# Mutating a minibinder against a glyoxalase-family protein

Target, a glyoxalase/fosfomycin resistance/dioxygenase domain-containing protein: MDVLFITSVAAVVADPPLSRALFIDALGLPLEGEGDGYYSSGNVPGSRHFGLWPLSEAAQACFGTAEWPADRVVPQASIEFEVASPEAVAAAGDELSGAGFALVHAARTEPWGQTVARLLTADGLIVGISYAPVLHDVPEDRSSG

Starting minibinder: QTIEDLKEFLDNKNVKSKEDIDEVNETLKEFLEDFKNNKEALKKMYDELSKYVQKQLKKMKDYSLIFKMMRKSQKIFRLIENYLQ

Backbone model:
């Protein structure tokens, strides 16, 4: 596969209010969101998207379940790597499976137009292969703001 | 409220601000309430909303606007999915 850039980095959070106290109030990150949902910004340098991802929402994204499966390592973070097309996401998923990595889910296109395949590492990382076309037209110098 | 009413609303609403996203989101909740017991309407709403969201996102250049649209639309898609089971 040909990785273009880091699409997204997210902390996976079990306690959203406490996480907002750290990342927004103490660190001053310009994250936006509502309630105990997903908070994120494209204005944190180092990736196109940085977020605080509630564990229940990560479970929905990875497994279609309300709760994280009890028999899977609880993830601490998510890193998504961008590829050039939906077909490249599927091909990357096949390459990873052929190399002996177990996908959590194969390439699928979400209704908002992002295609993603995911795996879960033993160290508690969700690794995503992503095609998010809205992020391809953004200049690299906008990573700060 | 009908699927044709939804399509007409979406065809005439271009998102240019965060306030536009909130207006769209509130209107979509009204349609969802009307359709919640009609699985055929919910499936059509899901498809029409998917086309609309992708079209609006392609026009946007402001990350704050893009990410708000994604967050708000994602909540509506999840509500539809829950009603469809």
């Amino acid at each position: 596969m040909d990785v273009l850039f880091i699409t997204s980095v997210a902390a996976v959070v079990a306690d959203p209010p406490l996480s907002r106290a750290l990342f927004i109030d103490a660190l001053g990150l310009p994250l936006e969101g509502e309630g105990d949902g997903y908070y994120s910004s494209g204005n944190v340098p180092g990736s196109r998207h940085f977020g605080l991802w509630p564990l229940s929402e990560a479970a929905q994204a990875c497994f279609g379940t309300a709760e994280w499966p009890a028999d899977r390592v609880v993830p601490q973070a998510s890193i998504e790597f961008e590829v050039a097309s939906p077909e490249a996401v599927a091909a990357a998923g096949d390459e990873l499976s052929g190399a002996g990595f177990a996908l959590v889910h194969a390439a699928r296109t979400e209704p908002w137009g992002q295609t993603v395949a995911r795996l879960l590492t033993a160290d508690g990382l969700i690794v995503g292969i992503s095609y998010a076309p809205v992020l391809h037209d953004v200049p690299e110098d906008r990573s700060s703001g | 409220q009908t699927i044709e009413d939804l399509k007409e609303f979406l065809d005439n609403k271009n998102v240019k601000s965060k306030e536009d996203i909130d207006e769209v989101n509130e209107t979509l909740k009204e349609f969802l309430e009307d359709f919640k017991n009609n699985k055929e309407a919910l499936k059509k709403m899901y498809d029409e909303l998917s086309k609309y969201v992708q079209k609006q996102l392609k026009k946007m250049k402001d990350y704050s606007l893009i990410f708000k649209m994604m967050r708000k639309s994602q909540k509506i898609f999840r509500l539809i999915e829950n009603y469809l089971q």

All structures and verdicts on binding here were computed, not measured.

## Helices 3 and 4, from the target's Glu34 to Trp112

The first mutant changed the binder by Leu57→Arg/Arg71→Lys. Leu57 had grazed the target's Trp112 and Val134, while Arg71 lay against Glu32 and Gly33 and formed a salt bridge with Glu34. It ranked far worse than the starting design. No reliable pose emerged, so contacts could not explain the loss.

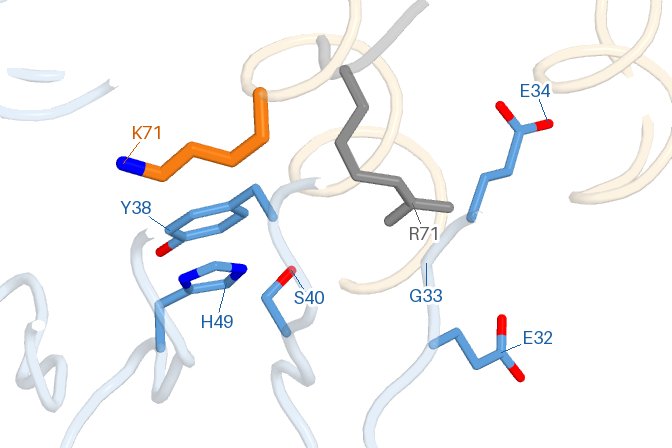
Arg71→Lys near target Glu32, Gly33 and Glu34, with the old side chain gray, the new one orange and target residues blue. In every panel, a dashed line is a polar contact in that particular model; only those that persist from model to model count as bonds in the text.

Asp22→Asn/Gln74→Met altered a helix 2 residue without a steady contact and a helix 4 residue resting on target Trp112. The pair was predicted to be tolerated, and the start remained the incumbent. Met74 still lay on Trp112, Asn22 brushed Glu34, and the binder's Lys72 took over Arg71's salt bridge.

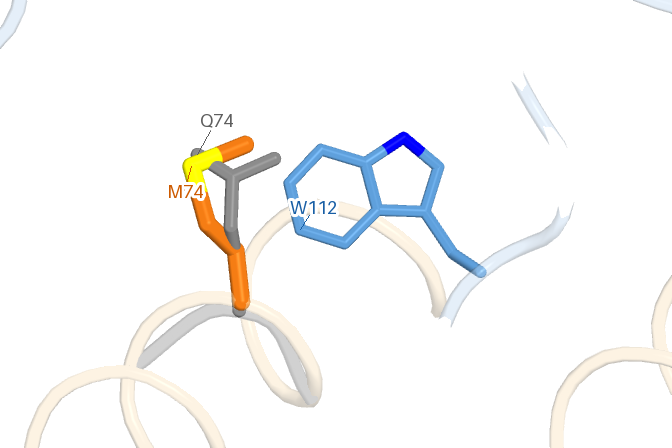
Gln74→Met beside target Trp112.

Leu57→Tyr/Arg78→His revisited the leucine near target Trp112 and removed an arginine paired with target Glu57. This mutant ranked far worse. In a shifted pose, Tyr57 packed against Trp112 and Val134, while His78 only skimmed Trp112. Either the added bulk or the lost salt bridge could have been responsible.

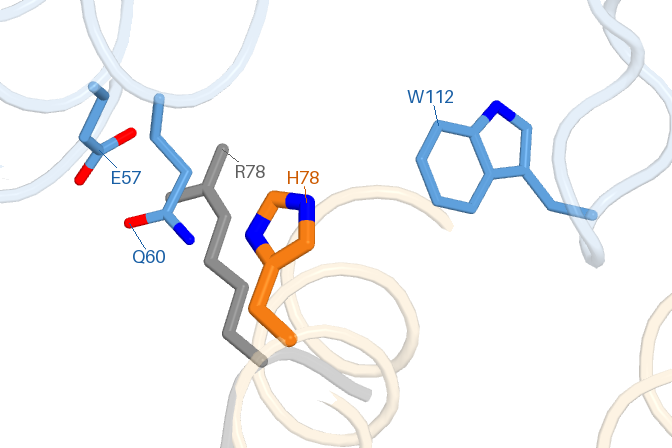
Arg78→His with target Glu57, Gln60 and Trp112.

In Gln54→Val/Phe67→Leu, the glutamine had hydrogen-bonded to the backbone of target Pro111, and the phenylalanine had touched Ser41, Gly42, His49 and Leu135. The change was predicted to be damaging. Val54 touched Trp112 but could not make the hydrogen bond, and Leu67 reached only Ser41 and His49; both losses plausibly mattered.

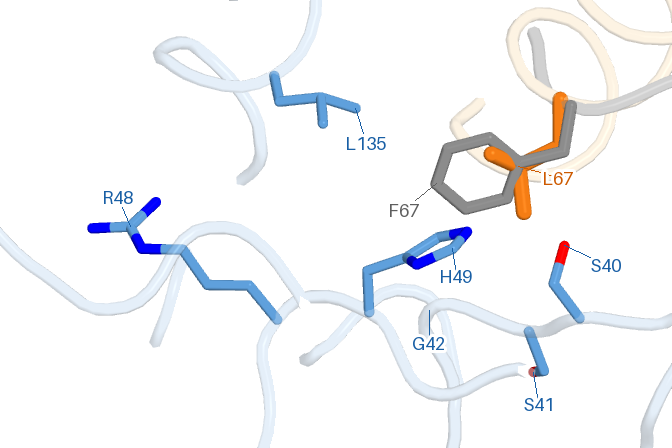
Phe67→Leu among target Ser41, Gly42, His49 and Leu135.

Met70→Val/Phe77→Tyr replaced helix 4 residues lying on target Trp112 and Pro111, respectively. It ranked below the incumbent. Val70 kept Trp112 and Tyr77 touched both residues, but the binder's Tyr63 and Phe67 lost some packing. The shorter, branched valine may have seated the helix less well.

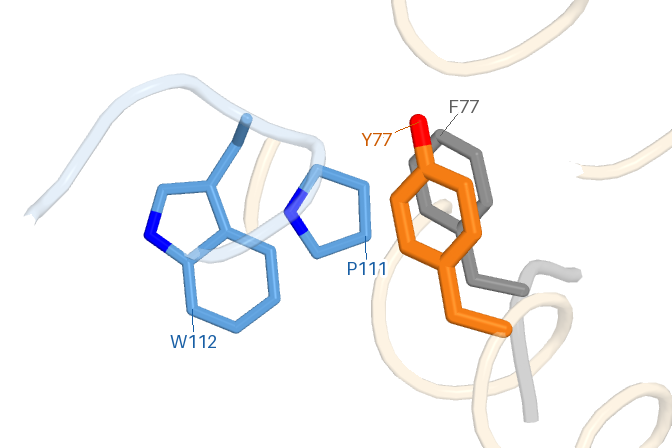
Phe77→Tyr beside target Pro111 and Trp112.

## The start of helix 4 and the target's sheet

Lys61→Arg/Lys68→Tyr changed a loop lysine with no lasting contact and a helix 4 lysine that barely reached target Glu34. The mutant ranked better and became the incumbent. Tyr68 packed against target Gly33 and Tyr38, while Arg61 only grazed Val138. The pose shifted, and the binder's Lys18 traded its Glu32 salt bridge for hydrogen bonds to Ser40. The ring's new packing seemed the likelier cause, though neither mutation was tested alone.

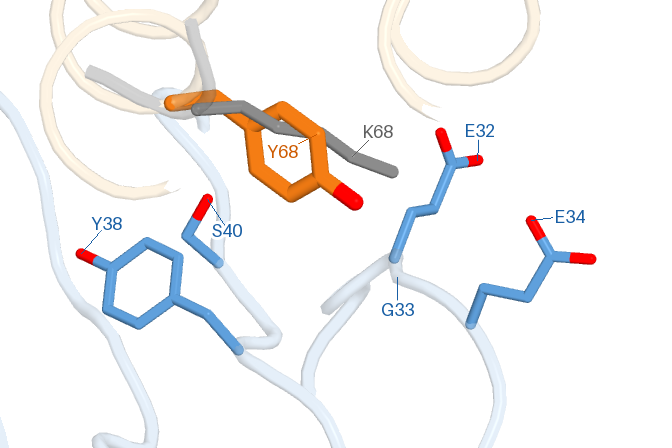
Lys68→Tyr near target Gly33, Glu34 and Tyr38, with the old binder laid onto the new pose.

Next came Ser64→Asp/Phe67→Tyr. In the new pose, Ser64 had hydrogen-bonded to target His49 and the Gly42 backbone, and Phe67 had sat among Thr7, Ser8, Tyr38, His49 and Glu80. The pair was predicted to be advantageous and was carried forward. Asp64 hydrogen-bonded to Ser40, His49 and the Ser41 backbone, while Tyr67 kept most of the ring's packing and gained a hydrogen bond to Glu80. Both probably suited this polar surface, where covered groups need partners.

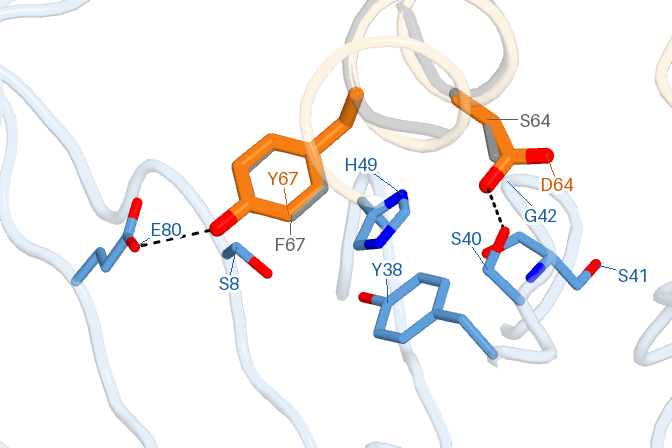
Ser64→Asp/Phe67→Tyr among target Ser40, Ser41, His49 and Glu80.

## The two ends of helix 4

Ile66→Asn/Arg78→His removed an isoleucine packed against target Val134 and Leu135. The arginine, though near target Arg108 and Arg118, had bridged to Glu110 and hydrogen-bonded to the Gln60 and Ala61 backbones. The result ranked worse. Asn66 lost Leu135, and His78 kept the Gln60 bond but lost the bridge. A polar amide probably suited that hydrophobic patch poorly, and histidine offered less reach and charge.

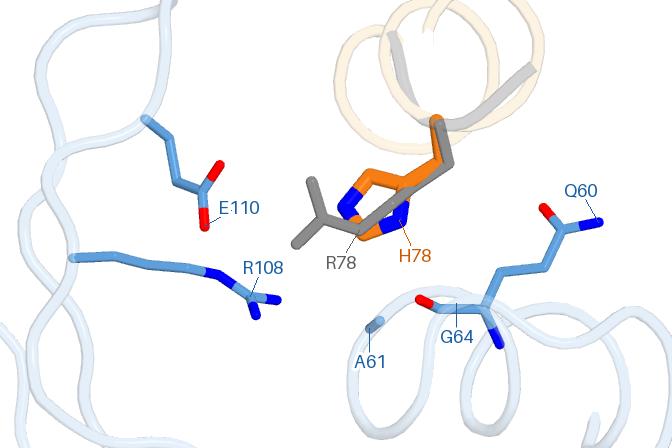
Arg78→His near target Gln60, Ala61 and Glu110.

Asp64→Gln/Arg78→Lys exchanged the aspartate bonded to target Ser40, Ser41 and His49, and the arginine paired with Glu110. The prediction was severely damaging. The pose moved, leaving Gln64 against Asn43 and Lys78 against Gln60, without their predecessors' polar bonds. Positive charge at 78 was apparently not enough to preserve the arrangement.

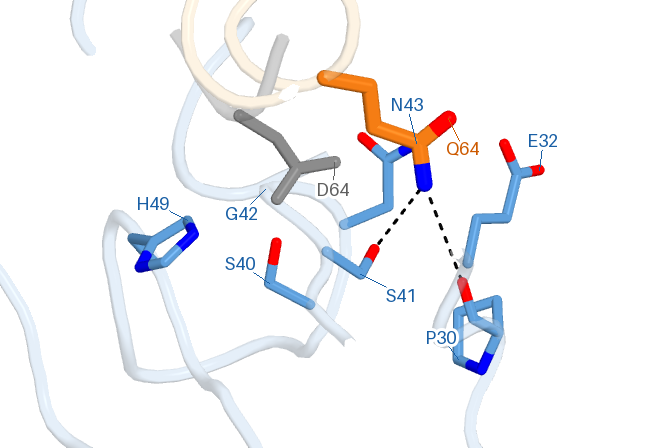
Asp64→Gln with target Ser40, Ser41, Asn43 and His49.

In Tyr63→Lys/Lys72→Tyr, the tyrosine had packed against target Phe5, Arg48, His49, Leu135 and Val138 and hydrogen-bonded to the Thr7 backbone; the lysine had only brushed Glu34, Gly37 and Tyr38. This mutant fell far below the incumbent. Lys63 retained only Leu135 and brought positive charge near Arg48, which probably outweighed Tyr72's new packing and backbone hydrogen bond with Tyr38.

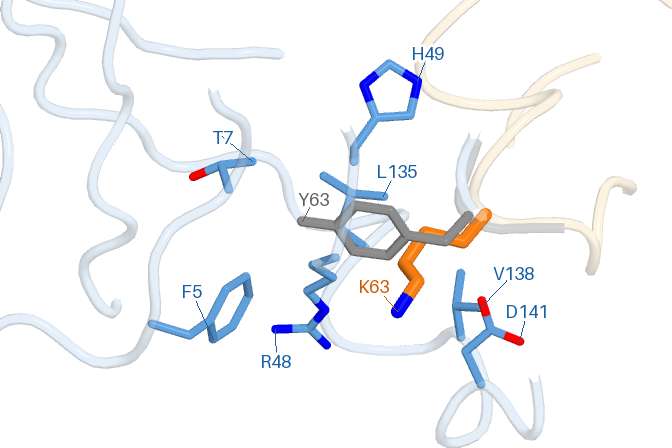
Tyr63→Lys among target Phe5, Thr7, Arg48 and Leu135.

## Helix 2 and the region around target His49

Asp22→Asn/Asn38→Ser changed an aspartate lying against the like-charged target Glu34, and a binder loop residue with no steady contact. The ranking hardly moved, so the incumbent stayed. Asn22 hydrogen-bonded to Glu34 and Ser38 remained uninvolved, suggesting that the repulsion had cost little.

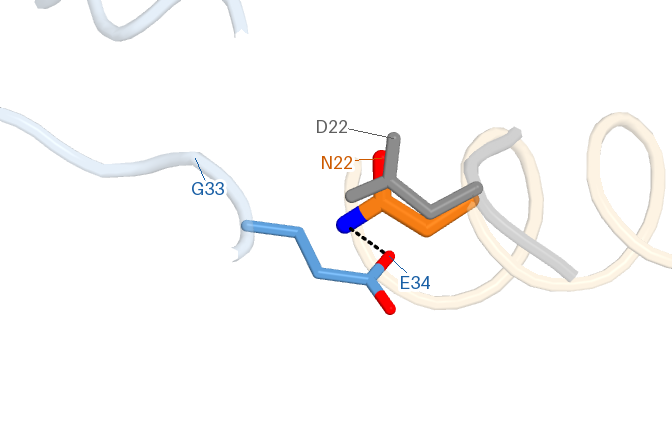
Asp22→Asn beside target Gly33 and Glu34.

Asp64→Gln/Tyr67→Thr replaced the residues hydrogen-bonded to the target's Ser40 region and to Glu80. It was predicted to be highly damaging. In a displaced pose, Gln64 made only glancing contacts, Thr67 touched just His49, and the binder's Lys18 let go of Ser40. Both Gln64 mutants had thus fared badly, hinting that this site favored a short side chain, though small Thr67 could also have contributed.

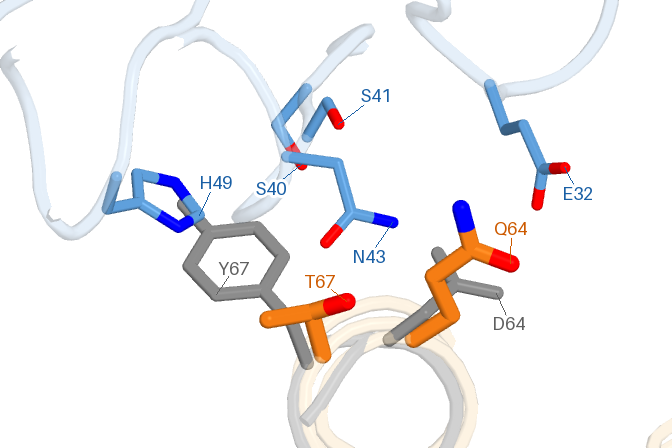
Asp64→Gln/Tyr67→Thr near target Ser40, Ser41 and His49, with the old binder laid onto the new pose.

Asp22→Tyr/Tyr67→Arg again changed the neighbor of target Glu34, along with the ring bonded to Glu80. The combination was predicted to be tolerated but did not displace the incumbent. Tyr22 lay against Glu34, while Arg67 packed against Ser8 and His49 and formed a salt bridge with Glu80. A long side chain that could partner Glu80 apparently substituted for the ring.

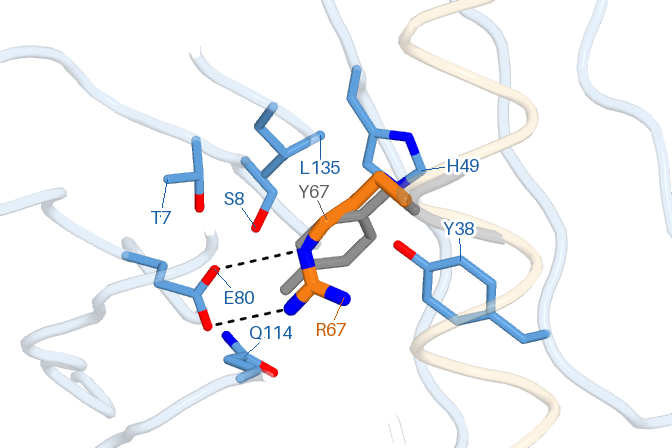
Tyr67→Arg among target Ser8, His49 and Glu80.

## The middle of helix 4 and target Tyr38

In Arg71→Tyr/Phe77→Asn, the arginine had lain against target Tyr38 and Trp53, near Arg118, and the phenylalanine had covered Pro111 and Trp112. The mutant ranked far worse. The pose shifted, and Tyr71 hydrogen-bonded to Glu57 and the Tyr38 backbone but left Trp53, while Asn77 left Trp112. The new bonds seemingly could not repay the lost packing against both tryptophans.

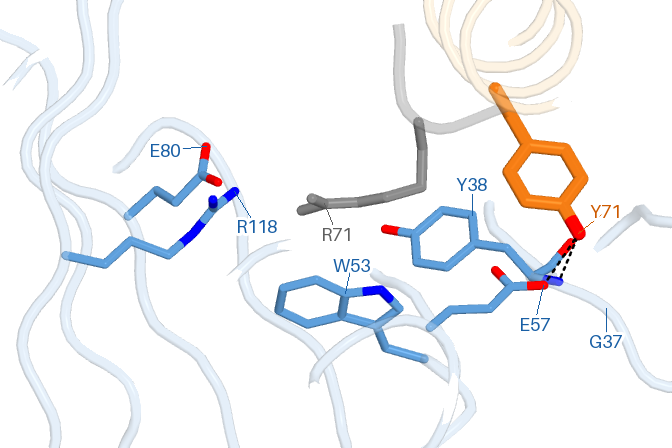
Arg71→Tyr near target Tyr38, Trp53 and Glu57.

Arg71→Pro/Gln74→Met replaced the same arginine and a glutamine touching target Ala61 and Trp112. Heavy damage was predicted. The binder shifted, with Pro71 touching only Tyr38 and Met74 only Trp112. Proline, which disrupts helical hydrogen bonding, was the likelier cause, since Met74 had been tolerated in the earlier pose.

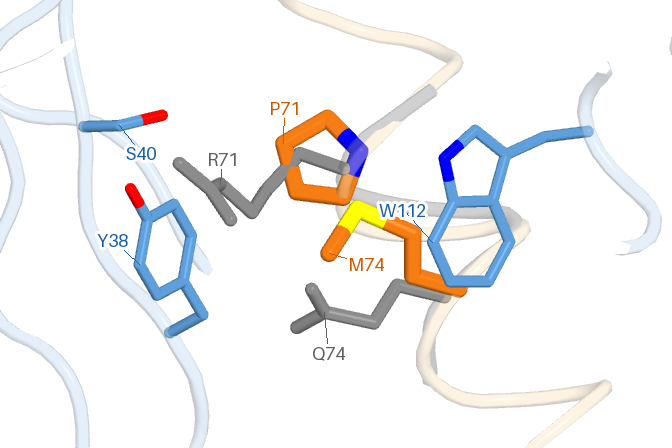
Arg71→Pro/Gln74→Met with target Tyr38 and Trp112, the old binder laid onto the new pose.

Tyr68→His/Arg71→Phe changed the ring on target Gly33 and Tyr38 and the arginine on Tyr38 and Trp53. This too ranked far worse. His68 held no steady contact, Phe71 missed Trp53, and the binder's Lys18 lost its bonds to Ser40. Weaker packing around Tyr38 was a plausible reason.

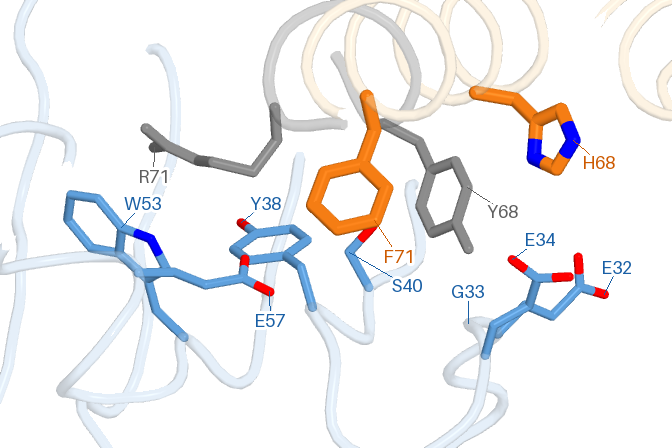
Tyr68→His/Arg71→Phe near target Gly33, Tyr38 and Trp53.

## The overall interface

The best design carried Lys61→Arg/Ser64→Asp/Phe67→Tyr/Lys68→Tyr. It ranked far better than the start, with a confidently predicted interface.

Final sequence: QTIEDLKEFLDNKNVKSKEDIDEVNETLKEFLEDFKNNKEALKKMYDELSKYVQKQLKKMRDYDLIYYMMRKSQKIFRLIENYLQ

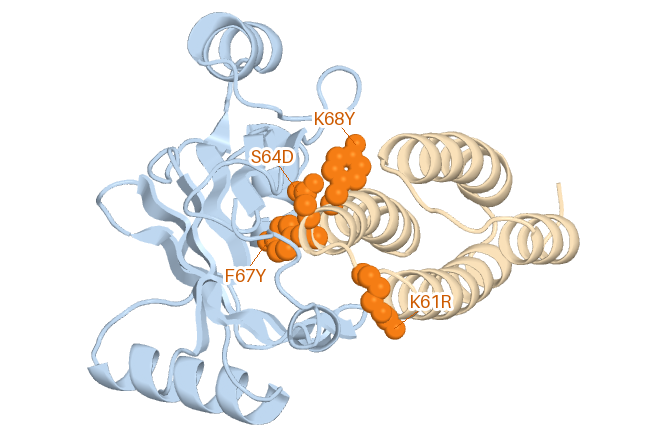
The final complex, with the target pale blue, the binder pale orange and side chains that differ from the start as orange spheres.

Because mutations came in pairs, preferences at single positions remained inferences. The predictions favored an interface carried by binder helix 4: Tyr63 against the target's Phe5 and Leu135, a short hydrogen-bond acceptor such as Asp64 at Ser40 and His49, tyrosine or arginine at 67 to reach Glu80, and Tyr68 against Gly33 and Tyr38. They also favored hydrophobic Ile66 at Val134 and Leu135, Met70 and Phe77 around Trp112, and Gln54 on helix 3 bonded to the Pro111 backbone.

Every mutant that replaced binder Arg71 or Arg78 ranked worse, which argued for keeping them at target Trp53 and Glu110 despite nearby positive charges. Binder positions 22 and 38 appeared permissive. The predictions counseled against bulky replacements for Leu57, lysine at 63, glutamine at 64, smaller side chains at 67, small polar residues at 66 or 77, and proline within helix 4.